# Designing a minibinder against a grass expansin

The target is an expansin from the grass family, Poaceae, or possibly one domain of it.

Target sequence: MAAGMRFLQLFAAVLAFSFVPAKWRMWRQGGLRFTISGFNYFELVLVTNIAMSGSIKSMSVKGTNTAWIPMSQNWGANWQCLAGLKGQALSFAITSSGGQYKVFQDVVPAWWLFGQTFSTWQQFDY

Starting binder, 66 residues in three helices: DKEVEELKRKFKEKLHKEIDVFGKRNGLSKEDIDQMKRNVNKIVDAMMESPEREKYMKMFRKVLAQ

Here is the predicted structure of the unmutated complex.
Amino acid sequence: MAAGMRFLQLFAAVLAFSFVPAKWRMWRQGGLRFTISGFNYFELVLVTNIAMSGSIKSMSVKGTNTAWIPMSQNWGANWQCLAGLKGQALSFAITSSGGQYKVFQDVVPAWWLFGQTFSTWQQFDY
Amino acid sequence: DKEVEELKRKFKEKLHKEIDVFGKRNGLSKEDIDQMKRNVNKIVDAMMESPEREKYMKMFRKVLAQ
């Protein structure tokens, strides 16, 4: 009885620990994150949690009321544009340095404010 | 022409001042601030060479009126 209960407790702990690594791996590996900085019609978007090499070849942004707007790279994964995007949900079209292309549709909600970070569950493939 | 070039110059000047304020507030290096300014200049130049130039000129005037 006592040995069997300890085994079940250890087995449950191993399962919980296995869940934690998978859950932790999901949080760690998750999708791209977008931090929106800037002022008024100037947006500086920092992209983090990028799979593979962690670099982006090209990036465009789209607001609800705009066309796709090409962004300019500043340093690292900081990308800027000049556009009136406030009050609009934002989508990003990104080509990784490895050549993968993905559209991150409406990953920033329309109520966004400068200084906020938005997490996604979309990520480049290995 | 003269109006287009003056509008472009004024708009760049306003953006550079705002980038300086933003950069100081956020602790950006001089190098990062200068890169932002160079990128803004390229974007403004491209906007004025775009088929949508009139749309961007309206935006520039609106921003400068603030």

The site on the target combines strands and loops. It offers aromatic side chains (Phe39, Tyr41, Phe42 and Trp75), the aliphatic Leu44 and Leu82, and a polar patch formed by Ser72, Gln73, Asn74 and Gln80.

None of these binders has been made or tested; all structures and binding effects are predictions. Each step edits the working design, the best binder so far, and only improvements are carried forward.

## 1. Phe22 to Thr

Changing Phe22 to Thr is predicted to weaken binding. From helix 1, the ring lies against target Ser37, Gly38, Phe39 and Leu44, a surface that small, polar threonine probably cannot cover. The variant cannot be placed reliably, so its contacts are unknown.

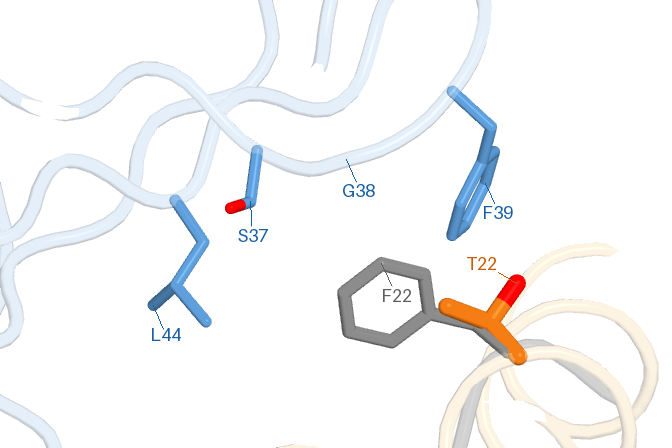
Phe22 to Thr is overlaid on the earlier pose, with the old side chain gray, the new one orange, and target Ser37, Gly38, Phe39 and Leu44 blue. Each close-up shows one of several predicted models, with close polar atoms joined by dashes; only those that persist from model to model count as bonds in the text.

## 2. Met36 to Thr and Met47 to Phe

With Met36 to Thr and Met47 to Phe, both in helix 2, predicted affinity is lower. Met36 rests on target Phe42 and Trp75, and Met47 on target Leu82. Lost reach at 36 or added bulk at 47 could be responsible, but no dependable model of the complex emerges.

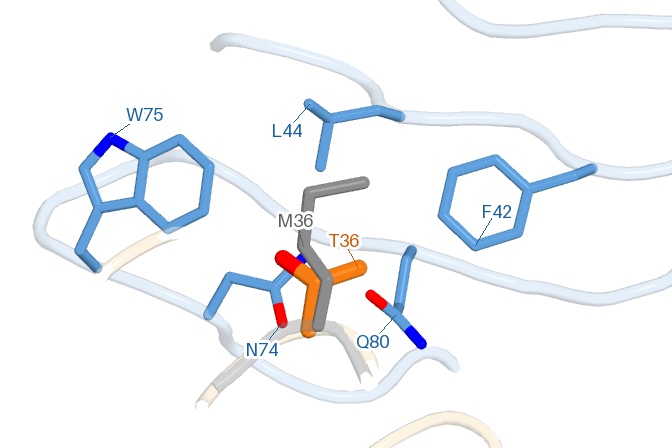
Met36 to Thr is superimposed on the earlier pose, near target Phe42, Trp75 and Gln80.

## 3. Ile43 to Gln

Ile43 to Gln is predicted to improve binding greatly, and it is kept. Isoleucine in helix 2 touches only target Leu82. Glutamine preserves that contact, reaches target Cys81 and hydrogen-bonds to the Leu82 backbone, suggesting that its amide suits the strand's polar backbone. The binder's Met36 backbone also bonds to target Gln80, and its Val40 meets Leu82.

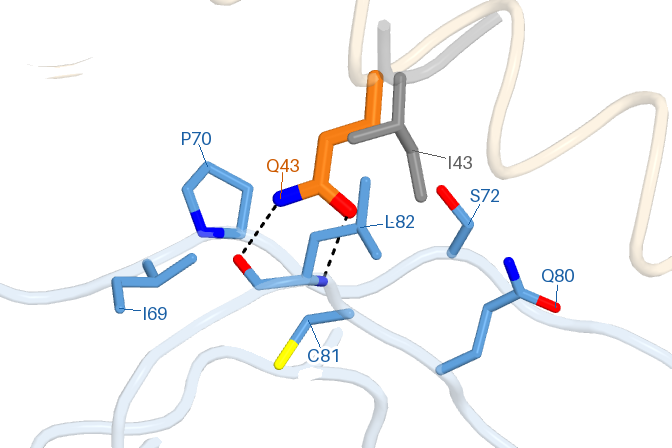
Ile43 to Gln appears with target Ser72, Gln80, Cys81 and Leu82.

## 4. Glu18 to Gln

Glu18 to Gln leaves predicted affinity about the same. Either side chain leans from helix 1 onto target Phe39, so the charge seems dispensable. Binder Val40 loses touch with target Leu82 at no evident cost.

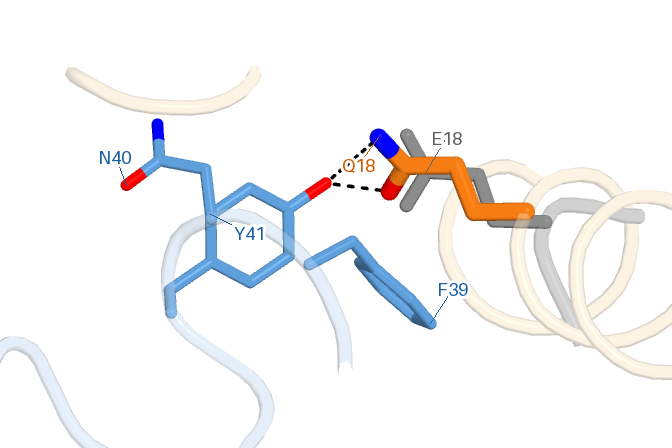
Glu18 to Gln is shown beside target Phe39, Asn40 and Tyr41.

## 5. Glu18 to Leu

With Glu18 to Leu, the binder is predicted to bind worse. Leucine still meets target Phe39, while binder Ile19 and Met59 pick up target Phe42 and Tyr41. However, binder Asn39 and Gln43 lose target Gln80 and Cys81, respectively. These mixed shifts do not clearly explain the decline.

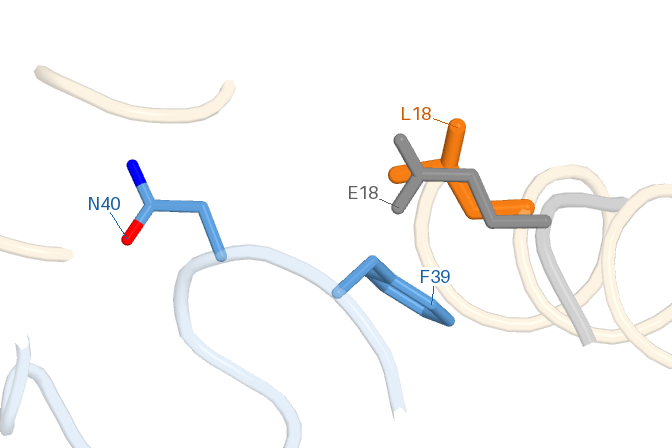
Glu18 to Leu is drawn with target Phe39 and Asn40.

## 6. Leu28 to Phe

Leu28 to Phe is predicted to strengthen binding and joins the working design. From the loop between helices 1 and 2, leucine reaches only target Trp75. The larger ring also reaches target Leu44, plausibly burying more hydrophobic surface, and binder Ile19 gains contact with target Phe42.

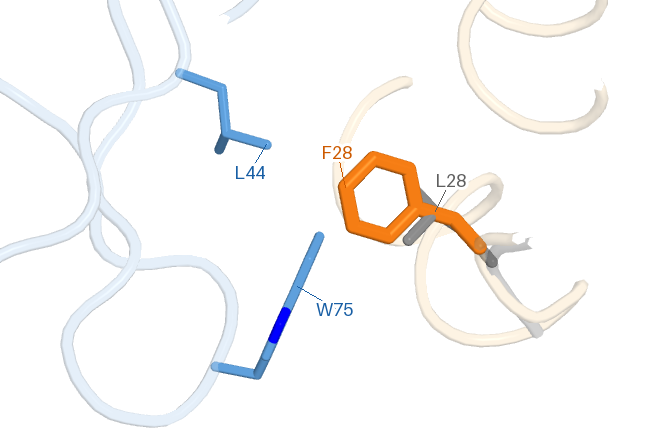
Leu28 to Phe appears beside target Leu44 and Trp75.

## 7. Asp32 to Gln and Met47 to Leu

Together, Asp32 to Gln and Met47 to Leu make the design more likely to bind, by the model, and both are kept. In helix 2, residue 32 stays against target Trp75, while Leu47 only grazes target Leu82, where methionine rested. Binder Gln43 trades its hydrogen bond to the Leu82 backbone for bonds to target Ser72 and Gln80. That rearrangement may help, but neither edit can be credited alone.

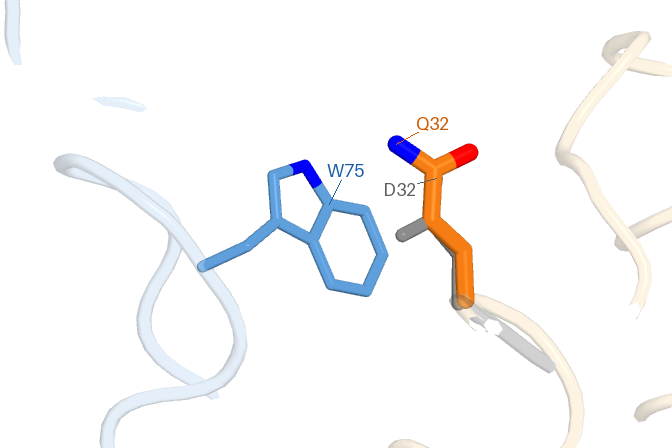
Asp32 to Gln is shown with target Trp75.

## 8. Gln43 to Arg

Gln43 to Arg has little effect on predicted binding. Arginine keeps contact with target Leu82 but gives up target Cys81 and the hydrogen bonds to target Ser72 and Gln80. Those particular bonds therefore seem inessential.

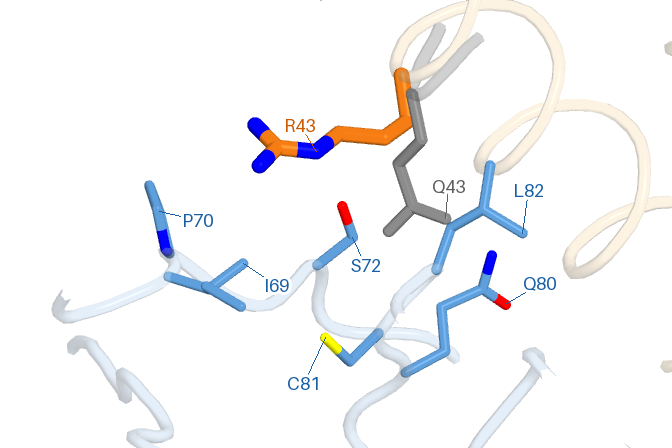
Gln43 to Arg is drawn near target Ser72, Gln80, Cys81 and Leu82.

## 9. Phe28 to Leu and Val40 to Thr

Predicted affinity holds steady with Phe28 to Leu and Val40 to Thr, so neither is adopted. The loop loses target Leu44. In helix 2, Thr40 leaves target Phe42, stays on target Leu82 and hydrogen-bonds to target Gln80. Given step 6, this bond may offset the loss of the ring.

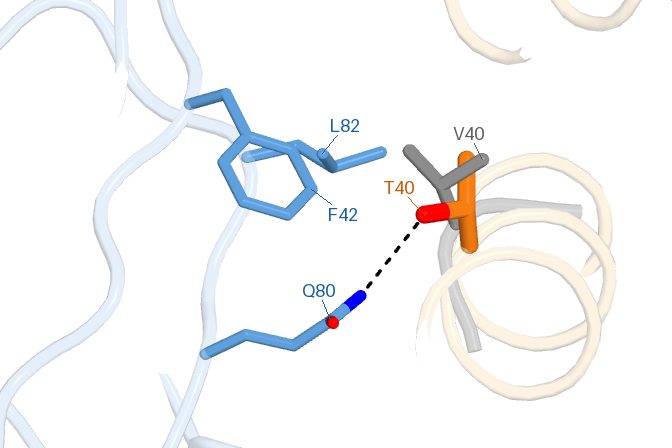
Val40 to Thr appears with target Phe42, Gln80 and Leu82.

## 10. Gln35 to Ser

Gln35 to Ser is predicted to bind about as well as the working design. Glutamine in helix 2 lies against target Asn74, whereas the shorter serine hydrogen-bonds to it, apparently an even exchange.

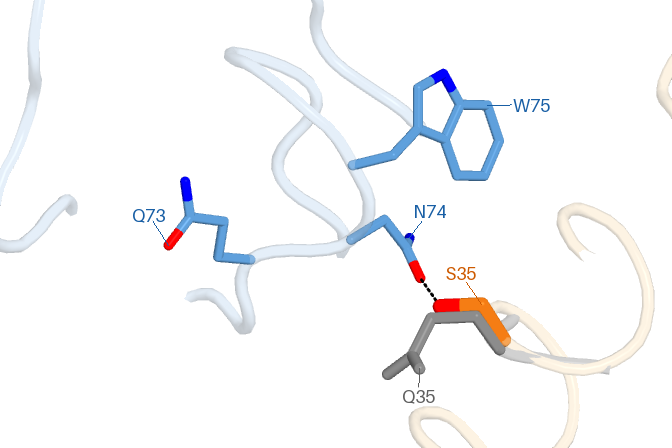
Gln35 to Ser is shown near target Gln73, Asn74 and Trp75.

## 11. Phe22 to Leu

Phe22 to Leu leaves predicted binding essentially unchanged. Leucine holds target Gly38 and Phe39 but lets go of Ser37, Phe42 and Leu44, while binder Phe11 settles on target Leu82. Compared with threonine in step 1, this suggests that a sizeable hydrophobic side chain is enough, even without a ring.

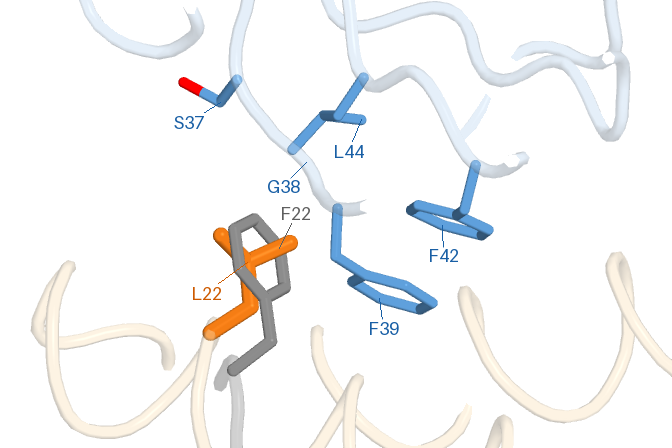
Phe22 to Leu is drawn with target Ser37, Gly38, Phe39, Phe42 and Leu44.

## 12. Met57 to Lys

With Met57 to Lys, the design is about equally likely to bind, by the model. Neither residue at this helix 3 position makes lasting contact with the target, which probably explains why a charge is tolerated.

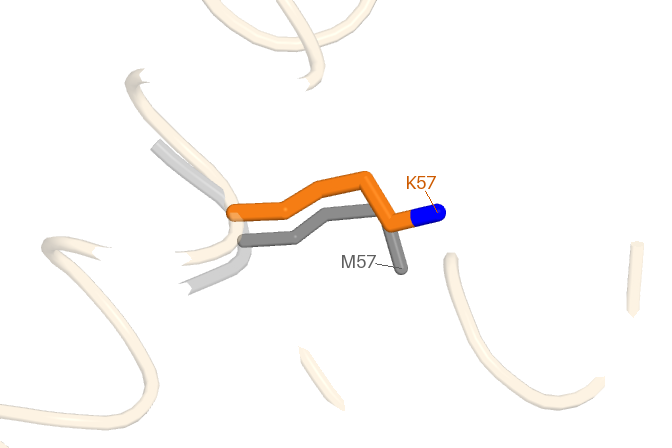
Met57 to Lys is shown with no target residue near enough to draw.

## 13. Gln35 to Asn and Asn39 to Asp

Gln35 to Asn with Asn39 to Asp is predicted to impair binding severely. In helix 2, binder Asn39 touches target Ser72 and hydrogen-bonds to target Asn74 and the Gln73 backbone. Aspartate merely rests on target Gln80, while binder Asn35 bonds to the Asn74 backbone. Aspartate lacks the amide's hydrogen-bond donor, a likely cause, although the edits are not separated.

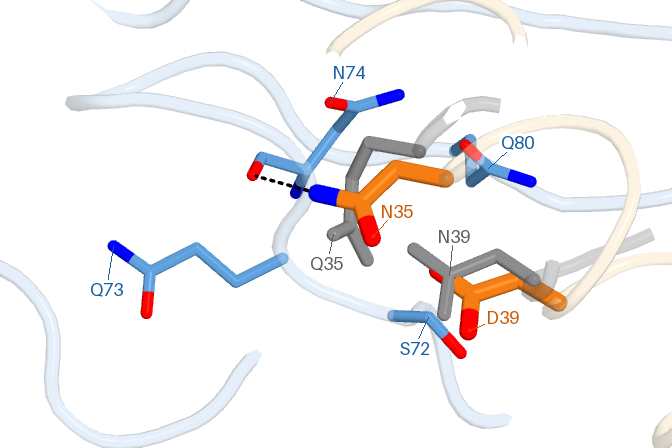
Asn39 to Asp and Gln35 to Asn appear with target Ser72, Gln73, Asn74 and Gln80.

## 14. Glu18 to Phe and Val44 to Met

Predicted affinity is lower after Glu18 to Phe and Val44 to Met. The new ring extends from target Phe39 to Gly38 and Phe42, but binder Ile19 and Phe22 both lose Phe39, and Phe22 also loses Gly38. Binder residue 44 only brushes target Leu82 in either form. The ring may displace its neighbours, though the methionine could contribute.

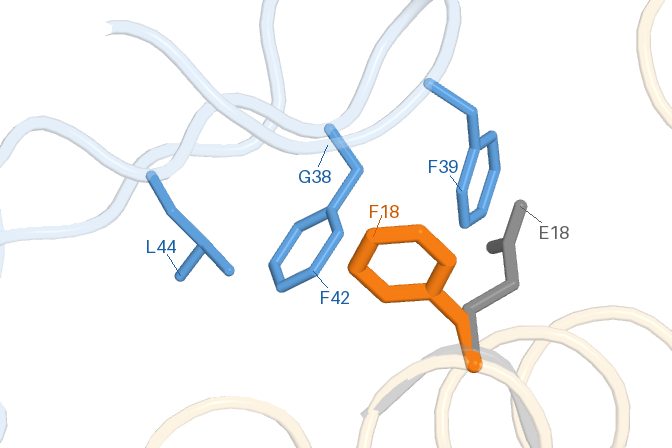
Glu18 to Phe is shown near target Gly38, Phe39, Phe42 and Leu44, with the old binder overlaid on the new pose.

## 15. Gln32 to Trp

Gln32 to Trp makes the design much less likely to bind, by the model. Both side chains contact target Trp75, and binder Asn39 gains target Gln80, so the contacts do not account for the drop. The bulky indole may simply fit poorly here.

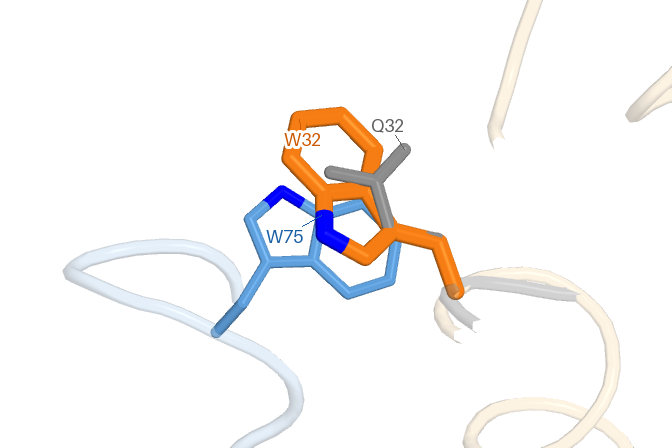
Gln32 to Trp is drawn beside target Trp75.

## 16. Leu15 to Met

Predicted affinity is higher with Leu15 to Met, which is carried forward. Leucine in helix 1 touches target Leu82, whereas methionine lies against target Phe39 and Phe42. Its flexible chain and polarizable sulfur probably suit these aromatic rings.

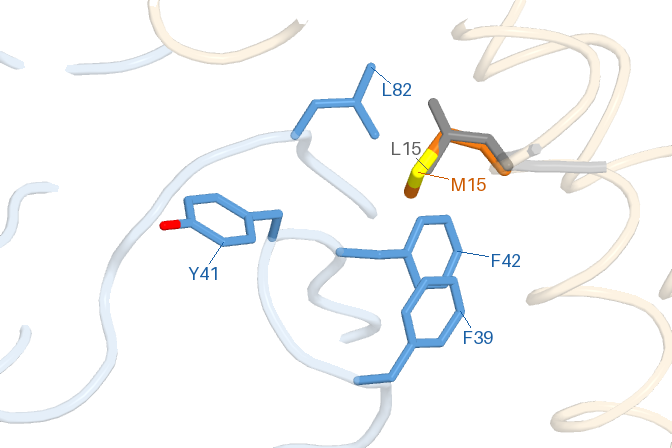
Leu15 to Met appears among target Phe39, Tyr41, Phe42 and Leu82.

## 17. Glu18 to Met and Asn39 to His

Glu18 to Met with Asn39 to His makes no clear difference to predicted binding. Residue 18 remains on target Phe39. Histidine loses the bond to the target's Gln73 backbone but still touches Ser72 and bonds to Asn74. Unlike aspartate, it can donate a hydrogen bond, which may be why it is tolerated.

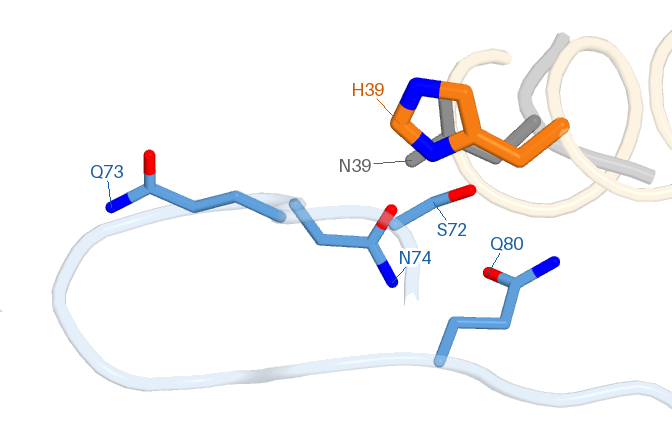
Asn39 to His is shown with target Ser72, Gln73, Asn74 and Gln80.

## 18. Phe11 to Ile

Phe11 to Ile is predicted to be roughly neutral. The helix 1 ring only skims target Leu82, and isoleucine has no stable contact. Binder Met15 and Phe60 now meet Leu82, perhaps making up for any loss.

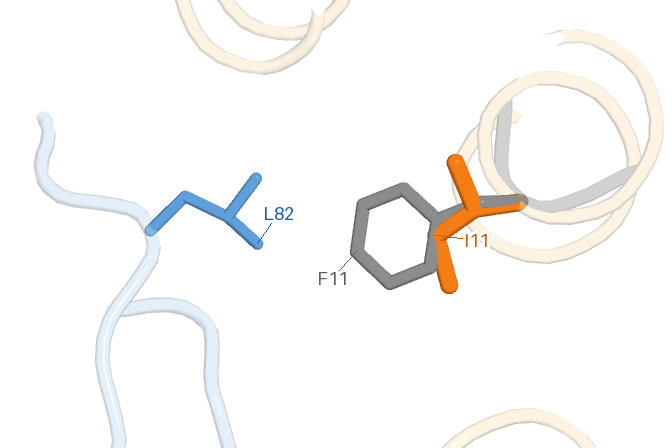
Phe11 to Ile is drawn near target Leu82.

## 19. Gln43 to Thr and Val44 to Ala

With Gln43 to Thr and Val44 to Ala, the binder is predicted to bind better, and both edits are kept. Threonine retains target Leu82 but drops the hydrogen bonds to target Ser72 and Gln80, and alanine loses valine's marginal contact with Leu82. Elsewhere, binder Phe11 comes to rest on Leu82, and binder Gln66 hydrogen-bonds to target Asn40. Smaller side chains may let the helices settle differently, but each edit's share is unknown.

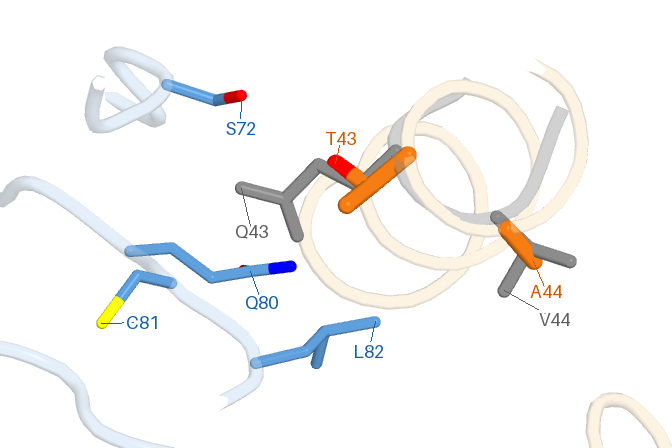
Gln43 to Thr and Val44 to Ala appear with target Ser72, Gln80, Cys81 and Leu82.

## The final design

The best design overall comes from step 19 and is predicted to bind far better than the start. It differs by Met15, Phe28, Gln32, Thr43, Ala44 and Leu47, and its interface is modelled with confidence.

Final sequence: DKEVEELKRKFKEKMHKEIDVFGKRNGFSKEQIDQMKRNVNKTADALMESPEREKYMKMFRKVLAQ

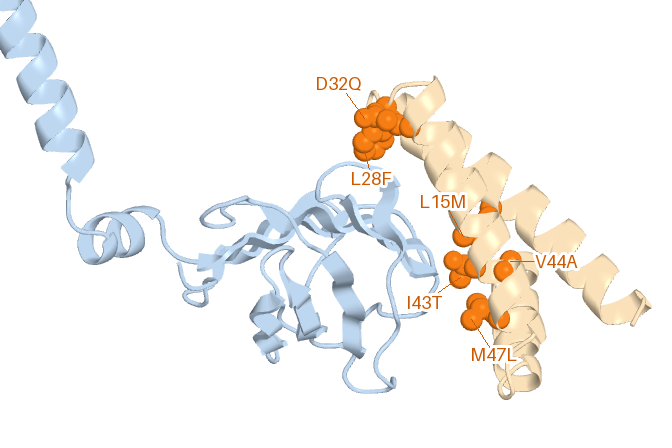
The whole final complex shows the target in pale blue and the binder in pale orange, with side chains that differ from the start as orange spheres.

## What this target wants from a binder

The predictions favor hydrophobic cover for the target's aromatic residues. Binder Met15, Ile19 and Phe22 share target Phe39 and Phe42, with leucine also acceptable at 22. Binder Phe28 spans target Leu44 and Trp75, while binder Met36 and Val40 link target Phe42 to Trp75 and Leu82, respectively. In helix 3, Met59 and Val63 cover target Tyr41.

At the polar patch, the predictions appear to favor a hydrogen-bond donor at binder position 39, such as asparagine or histidine. Position 43 does well with a polar side chain that still touches target Leu82, without needing any one set of hydrogen bonds. Binder positions 11, 35 and 57 tolerate isoleucine, serine and lysine, respectively.

Single edits argue against threonine at 22, leucine at 18, isoleucine at 43 and tryptophan at 32. Aspartate at 39, threonine at 36 and phenylalanine at 18 also look unfavorable, though each is seen only alongside another edit.